Substitutions in a minibinder against PTS sugar transporter subunit IIA

The target is bacterial PTS sugar transporter subunit IIA.

Target sequence: MNQSELSRYFSEHLFIAQLKAKNKEQAISELLDLFVKEKYIRNREIVLEMLHQREKLGSTGIGKGVAIPHGRTTAASNVLIAFGKSEAGINFDAIDGKPVHLFFMVIAPPNDEGNTYLPILGALVTLLNEKNNRDKLAKVKSFAEFLPIITGE

Starting binder sequence: SKMKKLIKAVQKKLEKLPSGDPSNTLLIDEIVFIPDEEEFEKAVREFLGQYLTDDELDELIDFVKKIR

Here is the predicted structure of the unmutated complex.
């Protein structure tokens, strides 16, 4: 999956320029609540539990200030990505021990007939391993500024 | 759980590889449980091939096949 294809999984309604969250639980809840507000998921409690169970397997804070909380759930009809940023950083138990500033929450249905979920996660990791992309994302204030970074424009 | 133990074992293996990167662990929960062996190998090479050498990929694949 190339960067330009990633854009279709984002929305201005799944975007928070500055998270209010102060800790890991609040960050997960604040991002998940975007999906609930937009009615992209049918059951908040099921999805919250799935995200907690995924985190127990090993933190999705992958280092370099990035976390990608993710999982599959029957409460979702399609794959969507929410973005959130914390300028102060949040202790997310990231694997490098550093605070997380950039959050990408990926929620998917259990059966992915399009086989898009793993390619999306892989494309996000590739994009976020580039320091230049992380630096640009750290400065975004709007979805209009955000989307060109995702597409590589 | 058995799933948690498998993921932890694979994470520990990745840490010992010279080219290992913390981001390598993100996809473990989706890749190591692919039941078809050919699809599993394809996924490892597609998603970890940008981080690991071919020898490291072979070593990781062989390791996971033995423990799952």
């Amino acid at each position: 999956m190339n960067q330009s294809e990633l854009s279709r999984y984002f929305s201005e309604h799944l975007f928070i320029a500055q998270l209010k969250a102060k800790n890991k639980e609040q960050a997960i809840s604040e991002l998940l609540d975007l999906f609930v507000k937009e009615k992209y998921i049918r059951n908040r409690e099921i999805v919250l539990e799935m995200l907690h169970q995924r985190e127990k397997l090993g933190s999705t804070g992958i280092g370099k200030g990035v976390a990608i909380p993710h999982g599959r759930t029957t409460a979702a009809s399609n794959v969507l990505i929410a973005f959130g940023k914390s300028e102060a950083g949040i202790n997310f138990d990231a694997i490098d021990g550093k605070p997380v500033h950039l959050f990408f929450m990926v929620i998917a249905p259990p059966n992915d007939e399009g086989n898009t979920y793993l390619p999306i996660l892989g494309a996000l990791v590739t994009l976020l391993n580039e320091k230049n992309n992380r630096d640009k994302l750290a400065k975004v204030k709007s979805f209009a500024e955000f989307l060109p970074i995702i597409t590589g424009e | 759980s058995k799933m948690k133990k498998l993921i932890k074992a694979v994470q520990k293996k990745l840490e010992k590889l010279p080219s290992g990167d913390p981001s390598n662990t993100l996809l473990i929960d989706e890749i190591v449980f692919i039941p078809d062996e050919e699809e599993f190998e394809k996924a490892v090479r597609e998603f970890l091939g940008q981080y690991l050498t071919d020898d490291e990929l072979d070593e990781l694949i062989d390791f996971v096949k033995k423990i799952r």

All structures and changes in binding here are computed predictions, not laboratory measurements.

Problem. Would the binder's Leu26Tyr variant be predicted to bind less well than the starting design?

Solution. Yes, less well. Leu26, in the binder's second helix, rests against target Thr60, Ile62, Ile68 and His70, whereas the tyrosine candidate cannot be placed reliably. Its ring is probably too bulky for this largely nonpolar patch. The starting sequence remains the working design.

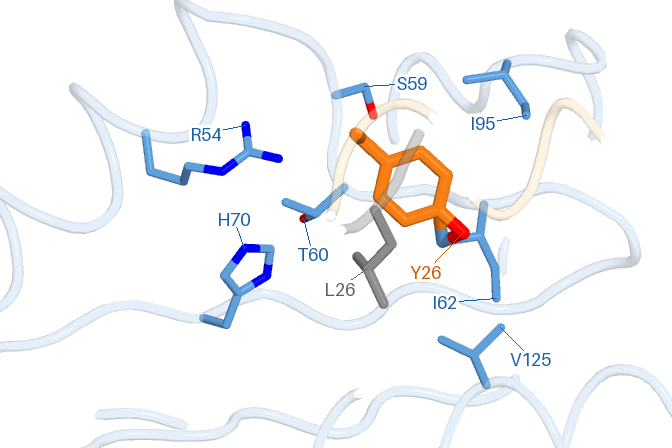
Leu26Tyr is shown with the old side chain gray, the new one orange, and target residues including Thr60, Ile62 and His70 blue. In every panel, a dashed line is a polar contact in that particular model; a bond that most other predictions lack is treated as absent in the text.

Problem. Is the Ile7Met candidate predicted to be worse at binding than the working design?

Solution. No, it is equivalent. Ile7 in the first helix lies against target Leu57. Methionine only grazes that leucine, but binder Met3 gains contact with it, which may compensate. Ile7 stays.

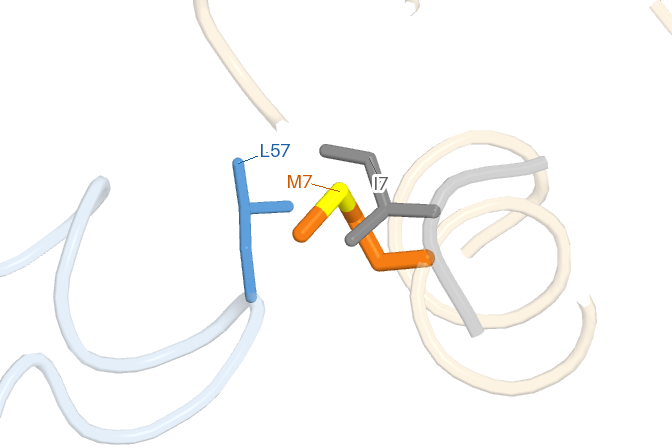
Ile7Met is shown beside target Leu57.

Problem. Is Leu26Ile expected to enhance or reduce affinity?

Solution. It is expected to enhance it, and joins the working design. Isoleucine keeps the contacts with target Ile62, Ile68 and His70 while giving up Thr60. Binder Met3 now meets target Leu57, and binder Leu27 reaches target Val125. Binder Glu30 switches its salt bridge from target Arg72 to Arg54, against which binder Asp29 stops packing. Branching nearer the backbone may seat the helix better.

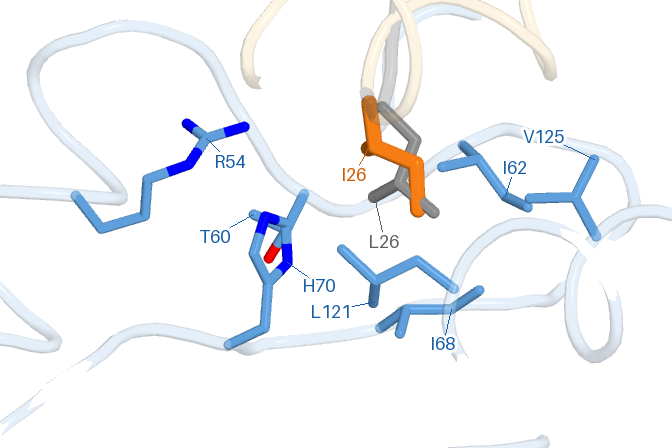
Leu26Ile is shown among target Thr60, Ile62, Ile68 and His70.

Problem. Compared with the working design, does Asp21Glu have improved predicted binding?

Solution. No, predicted binding declines. Asp21, in a binder loop, forms a salt bridge with target Lys64. Glutamate preserves the charge, yet no dependable complex emerges, suggesting that the shorter side chain suits the loop's geometry. Asp21 is retained.

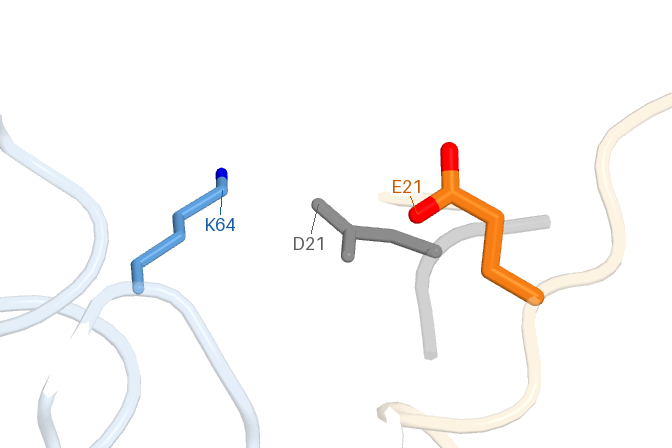
Asp21Glu is shown beside target Lys64.

Problem. State whether Glu30Asp is predicted to be favourable or unfavourable for binding.

Solution. Strongly unfavourable. From the second helix, Glu30 pairs with target Arg54, hydrogen-bonds to His70, and lies against His70, Tyr117, Leu118 and Leu121. With aspartate, the binder's placement is uncertain. An acid one carbon shorter probably cannot span these polar and nonpolar partners, so Glu30 stays.

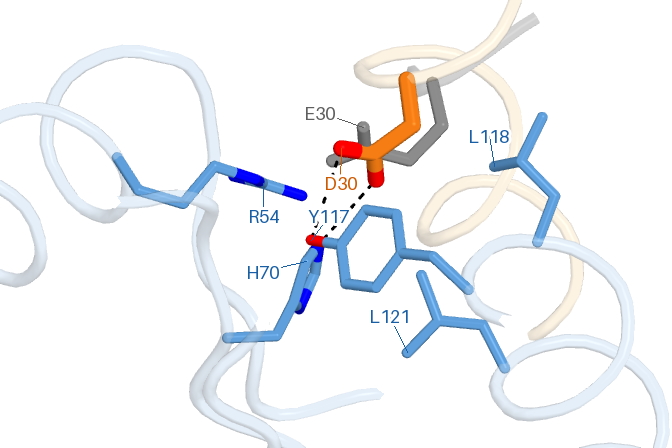
Glu30Asp is shown with target Arg54, His70, Tyr117, Leu118 and Leu121.

Problem. Would the Ile7Phe candidate be expected to bind less well than the working design?

Solution. No, about as well. Both side chains touch target Leu57. Binder Asp29 gains contacts with target Arg54 and His70, and binder Glu30 trades target Arg54 for Arg72, while binder Met3 and Leu27 lose target Leu57 and Val125, respectively. These shifts may cancel out. Ile7 is kept.

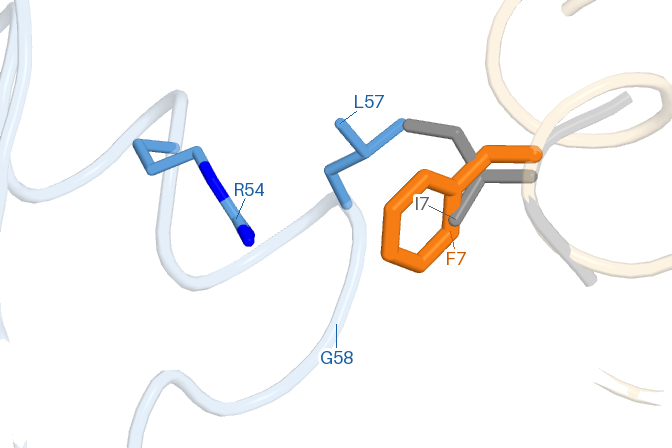
Ile7Phe is shown near target Arg54, Leu57 and Gly58.

Problem. Is the Leu27Pro candidate modelled as worse at binding than the working design?

Solution. Yes, far worse. Leu27 in the second helix covers target Leu121, Gly122 and Val125, and the proline candidate has no convincing bound arrangement. Proline offers less nonpolar surface and lacks a backbone amide hydrogen, so it probably distorts the helix too. Leu27 stays.

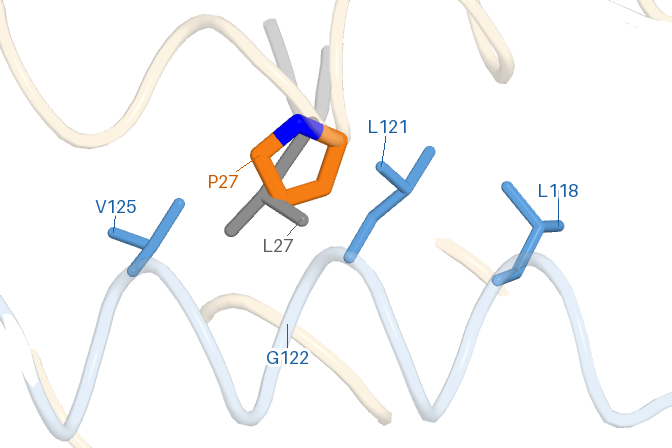
Leu27Pro is shown facing target Leu118, Leu121, Gly122 and Val125.

Problem. Is Ile26Asn expected to enhance or reduce affinity?

Solution. It is expected to reduce it sharply. Isoleucine nestles against target Ile62, Ile68 and His70, while asparagine leaves the complex unresolved. Although similar in size, a polar amide is probably costly to bury against those target isoleucines. Ile26 remains.

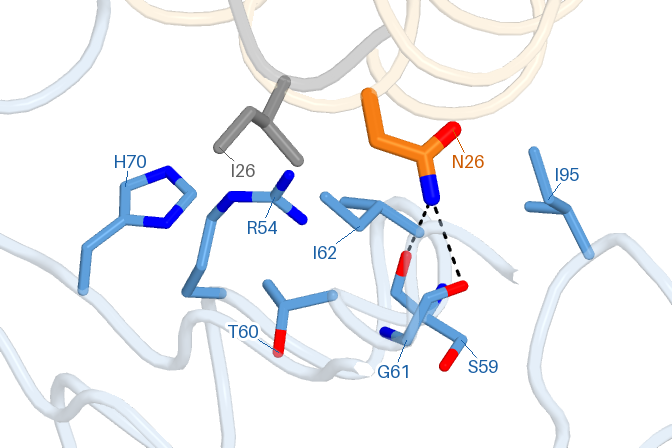
Ile26Asn is shown near target Thr60, Ile62 and His70.

Problem. Does Glu30Arg improve predicted binding over the working design?

Solution. No, predicted binding falls steeply. The substitution removes the acid that pairs with target Arg54 and introduces a longer, positive side chain. Repulsion and crowding are plausible causes, though no trustworthy structure is available to show either. The candidate is dropped.

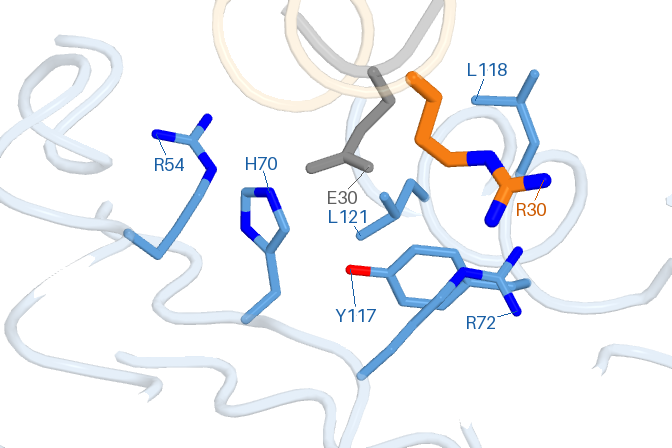
Glu30Arg is overlaid on the working design's pose, near target Arg54, His70 and Arg72.

Problem. State whether Glu30Ser is favourable or unfavourable for predicted binding.

Solution. Unfavourable. Serine is uncharged and probably too short to replace glutamate against target Arg54, His70 and the neighbouring nonpolar residues. Its own contacts are uncertain, so they cannot explain why it costs less than aspartate. Glu30 is retained.

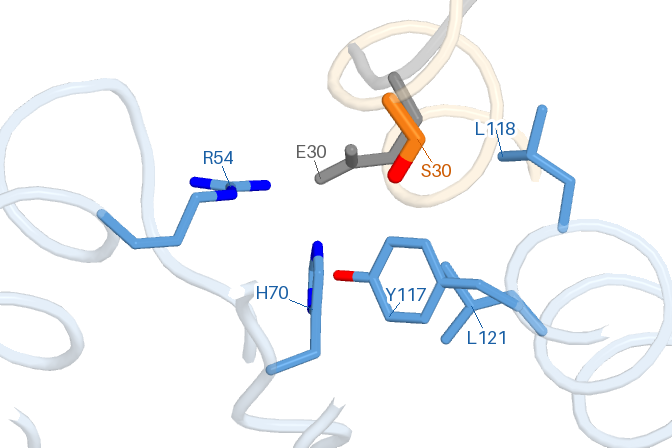
Glu30Ser is shown with target Arg54, His70 and Leu118.

Problem. Would the Lys4Leu candidate be predicted to bind less well than the working design?

Solution. No, about as well. Lys4 in the first helix only brushes target Lys56 and Leu57. Leucine makes fuller contact with Leu57, but extra packing here apparently adds little. Lys4 stays.

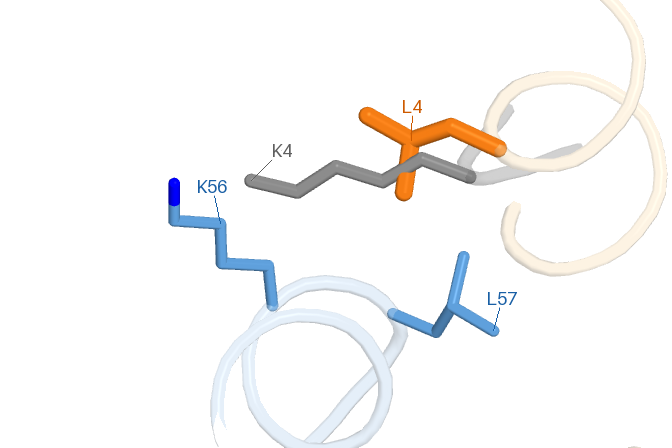
Lys4Leu is shown beside target Lys56 and Leu57.

Problem. Is the Glu30Gln candidate predicted to be worse at binding than the working design?

Solution. Yes, it is worse. Glutamine has glutamate's length and can form hydrogen bonds, but cannot make the salt bridge to target Arg54. Although the candidate's placement is doubtful, the comparison suggests that charge matters as well as reach. Glu30 stays.

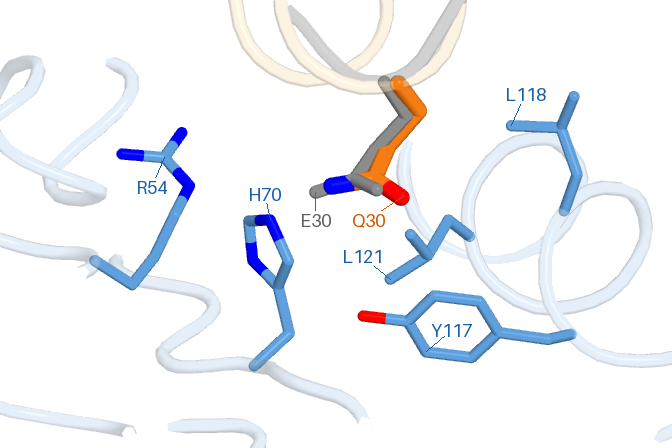
Glu30Gln is shown with target Arg54, His70 and Tyr117.

Problem. Is Asn24Leu expected to enhance or reduce affinity?

Solution. It is expected to enhance it greatly, and is carried forward. Asn24, early in the second helix, skims target Val125 and Asn129, and leucine merely skims Val125, so the contacts do not explain the gain. Leucine favours helices much more than asparagine does and may steady the segment bearing binder Ile26, Leu27 and Glu30.

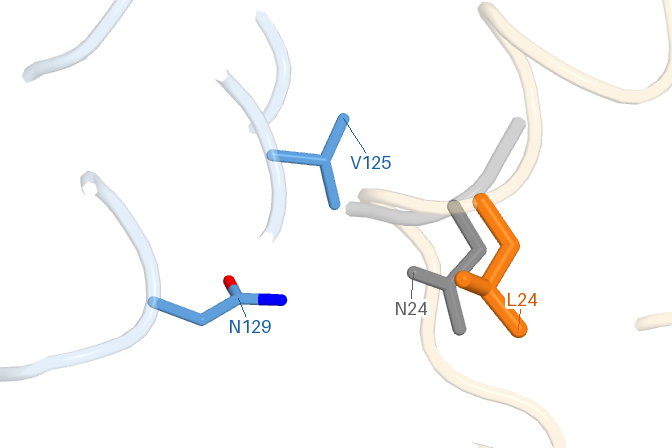
Asn24Leu is shown near target Val125 and Asn129.

Problem. Compared with the working design, does Met3Glu have improved predicted binding?

Solution. Yes, predicted binding improves, and the substitution is kept. Met3 in the first helix leans on target Leu57, which glutamate scarcely reaches, so packing does not account for the result. A negative charge near the start of a helix can stabilise it, and here it might also complement target Arg54 and Lys56 from a distance.

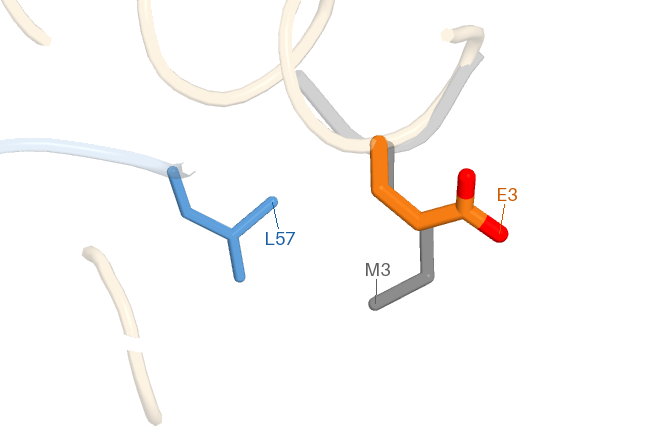
Met3Glu is shown beside target Leu57.

Problem. State whether Ile26Lys is predicted to be favourable or unfavourable for binding.

Solution. Strongly unfavourable. In the current working design, Ile26 is surrounded by target Thr60, Ile62, Ile68, His70, Leu121 and Val125. Lysine yields no reliable complex, probably because its charge would have to shed water in a mostly hydrophobic pocket. Ile26 stays.

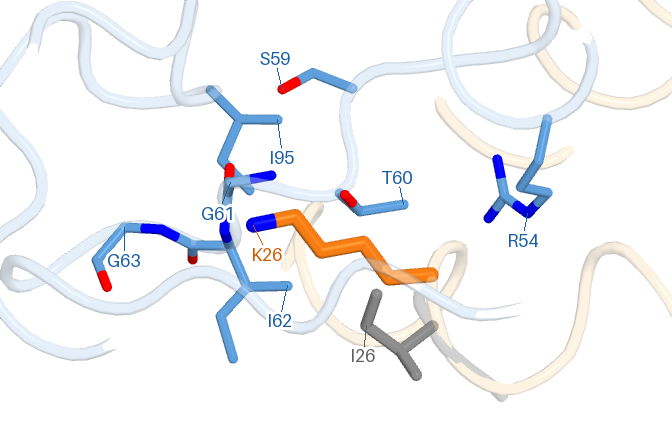
Ile26Lys is overlaid on the working design's pose, near target Thr60, Ile62 and Ile95.

Problem. Would the Ile26Val candidate be expected to bind less well than the working design?

Solution. No, about as well. Valine keeps target Ile62, Ile68, Leu121 and Val125 while losing Thr60 and His70. It shares isoleucine's branching near the backbone, and the hydrophobic contacts it retains appear sufficient. The working design keeps Ile26.

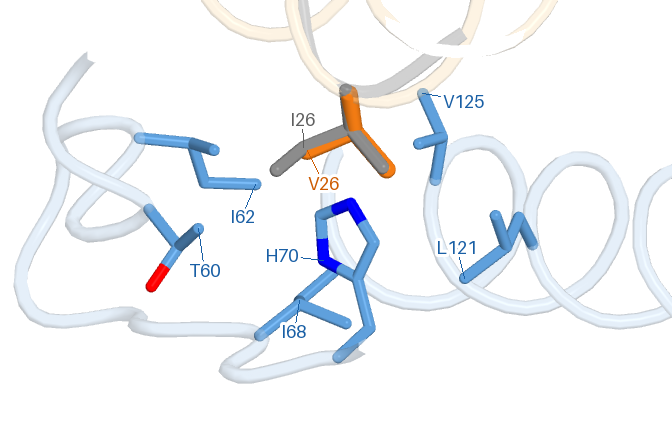
Ile26Val is shown among target Ile62, Ile68, Leu121 and Val125.

Problem. Is the Gln11Arg candidate predicted to be worse at binding than the working design?

Solution. No, it is better, and becomes the working design. Gln11 in the first helix has no consistent contact with the target. Arginine reaches target Gly58 and hydrogen-bonds to the backbone of Ser59, while binder Thr25 gains contact with target Ile95. These additions seem to outweigh placing a positive charge near target Arg54.

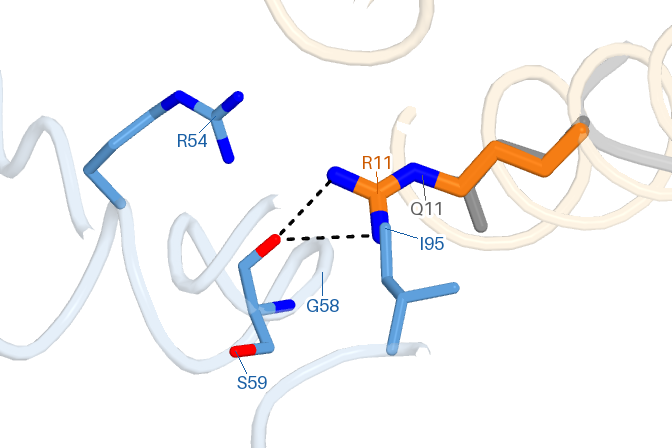
Gln11Arg is shown with target Arg54, Gly58, Ser59 and Ile95.

The best design overall is Met3Glu/Gln11Arg/Asn24Leu/Leu26Ile. It is predicted to bind far better than the start, and its interface is modelled with confidence.

Final binder sequence: SKEKKLIKAVRKKLEKLPSGDPSLTILIDEIVFIPDEEEFEKAVREFLGQYLTDDELDELIDFVKKIR

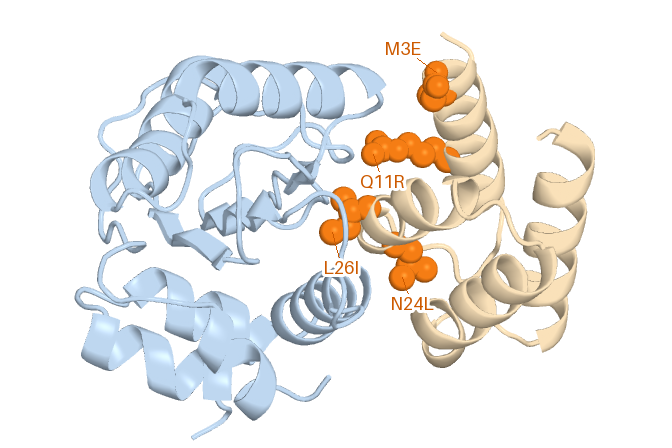
The final complex is shown with the target pale blue, the binder pale orange, and the side chains of Met3Glu/Gln11Arg/Asn24Leu/Leu26Ile as orange spheres.

The predictions favour a binder whose second helix carries the interface. Position 26 suits a compact, branched hydrophobic residue, isoleucine or valine, against target Ile62 and Ile68. Leucine at 27 covers target Leu121, Gly122 and Val125. Position 30 appears to need both the length and the charge of glutamate to engage target Arg54 and His70. Leucine is much preferred to asparagine at 24, perhaps for helix stability.

Around this core, the predictions favour binder Asp21 opposite target Lys64, binder Arg11 reaching the backbone of target Ser59, and glutamate at binder position 3. In the third helix, binder Phe47 meets target Leu118 and Pro119, and binder Gln50 and Tyr51 hydrogen-bond to target Thr126, though no candidate tests their importance. Binder positions 4 and 7 tolerate the hydrophobic replacements tried, without benefit.

The predictions weigh most heavily against asparagine or lysine at 26, proline at 27, and aspartate or arginine at 30. They also disfavour tyrosine at 26, serine or glutamine at 30, and glutamate at 21. At both 21 and 30, even exchanging one acid for the other lowers predicted binding.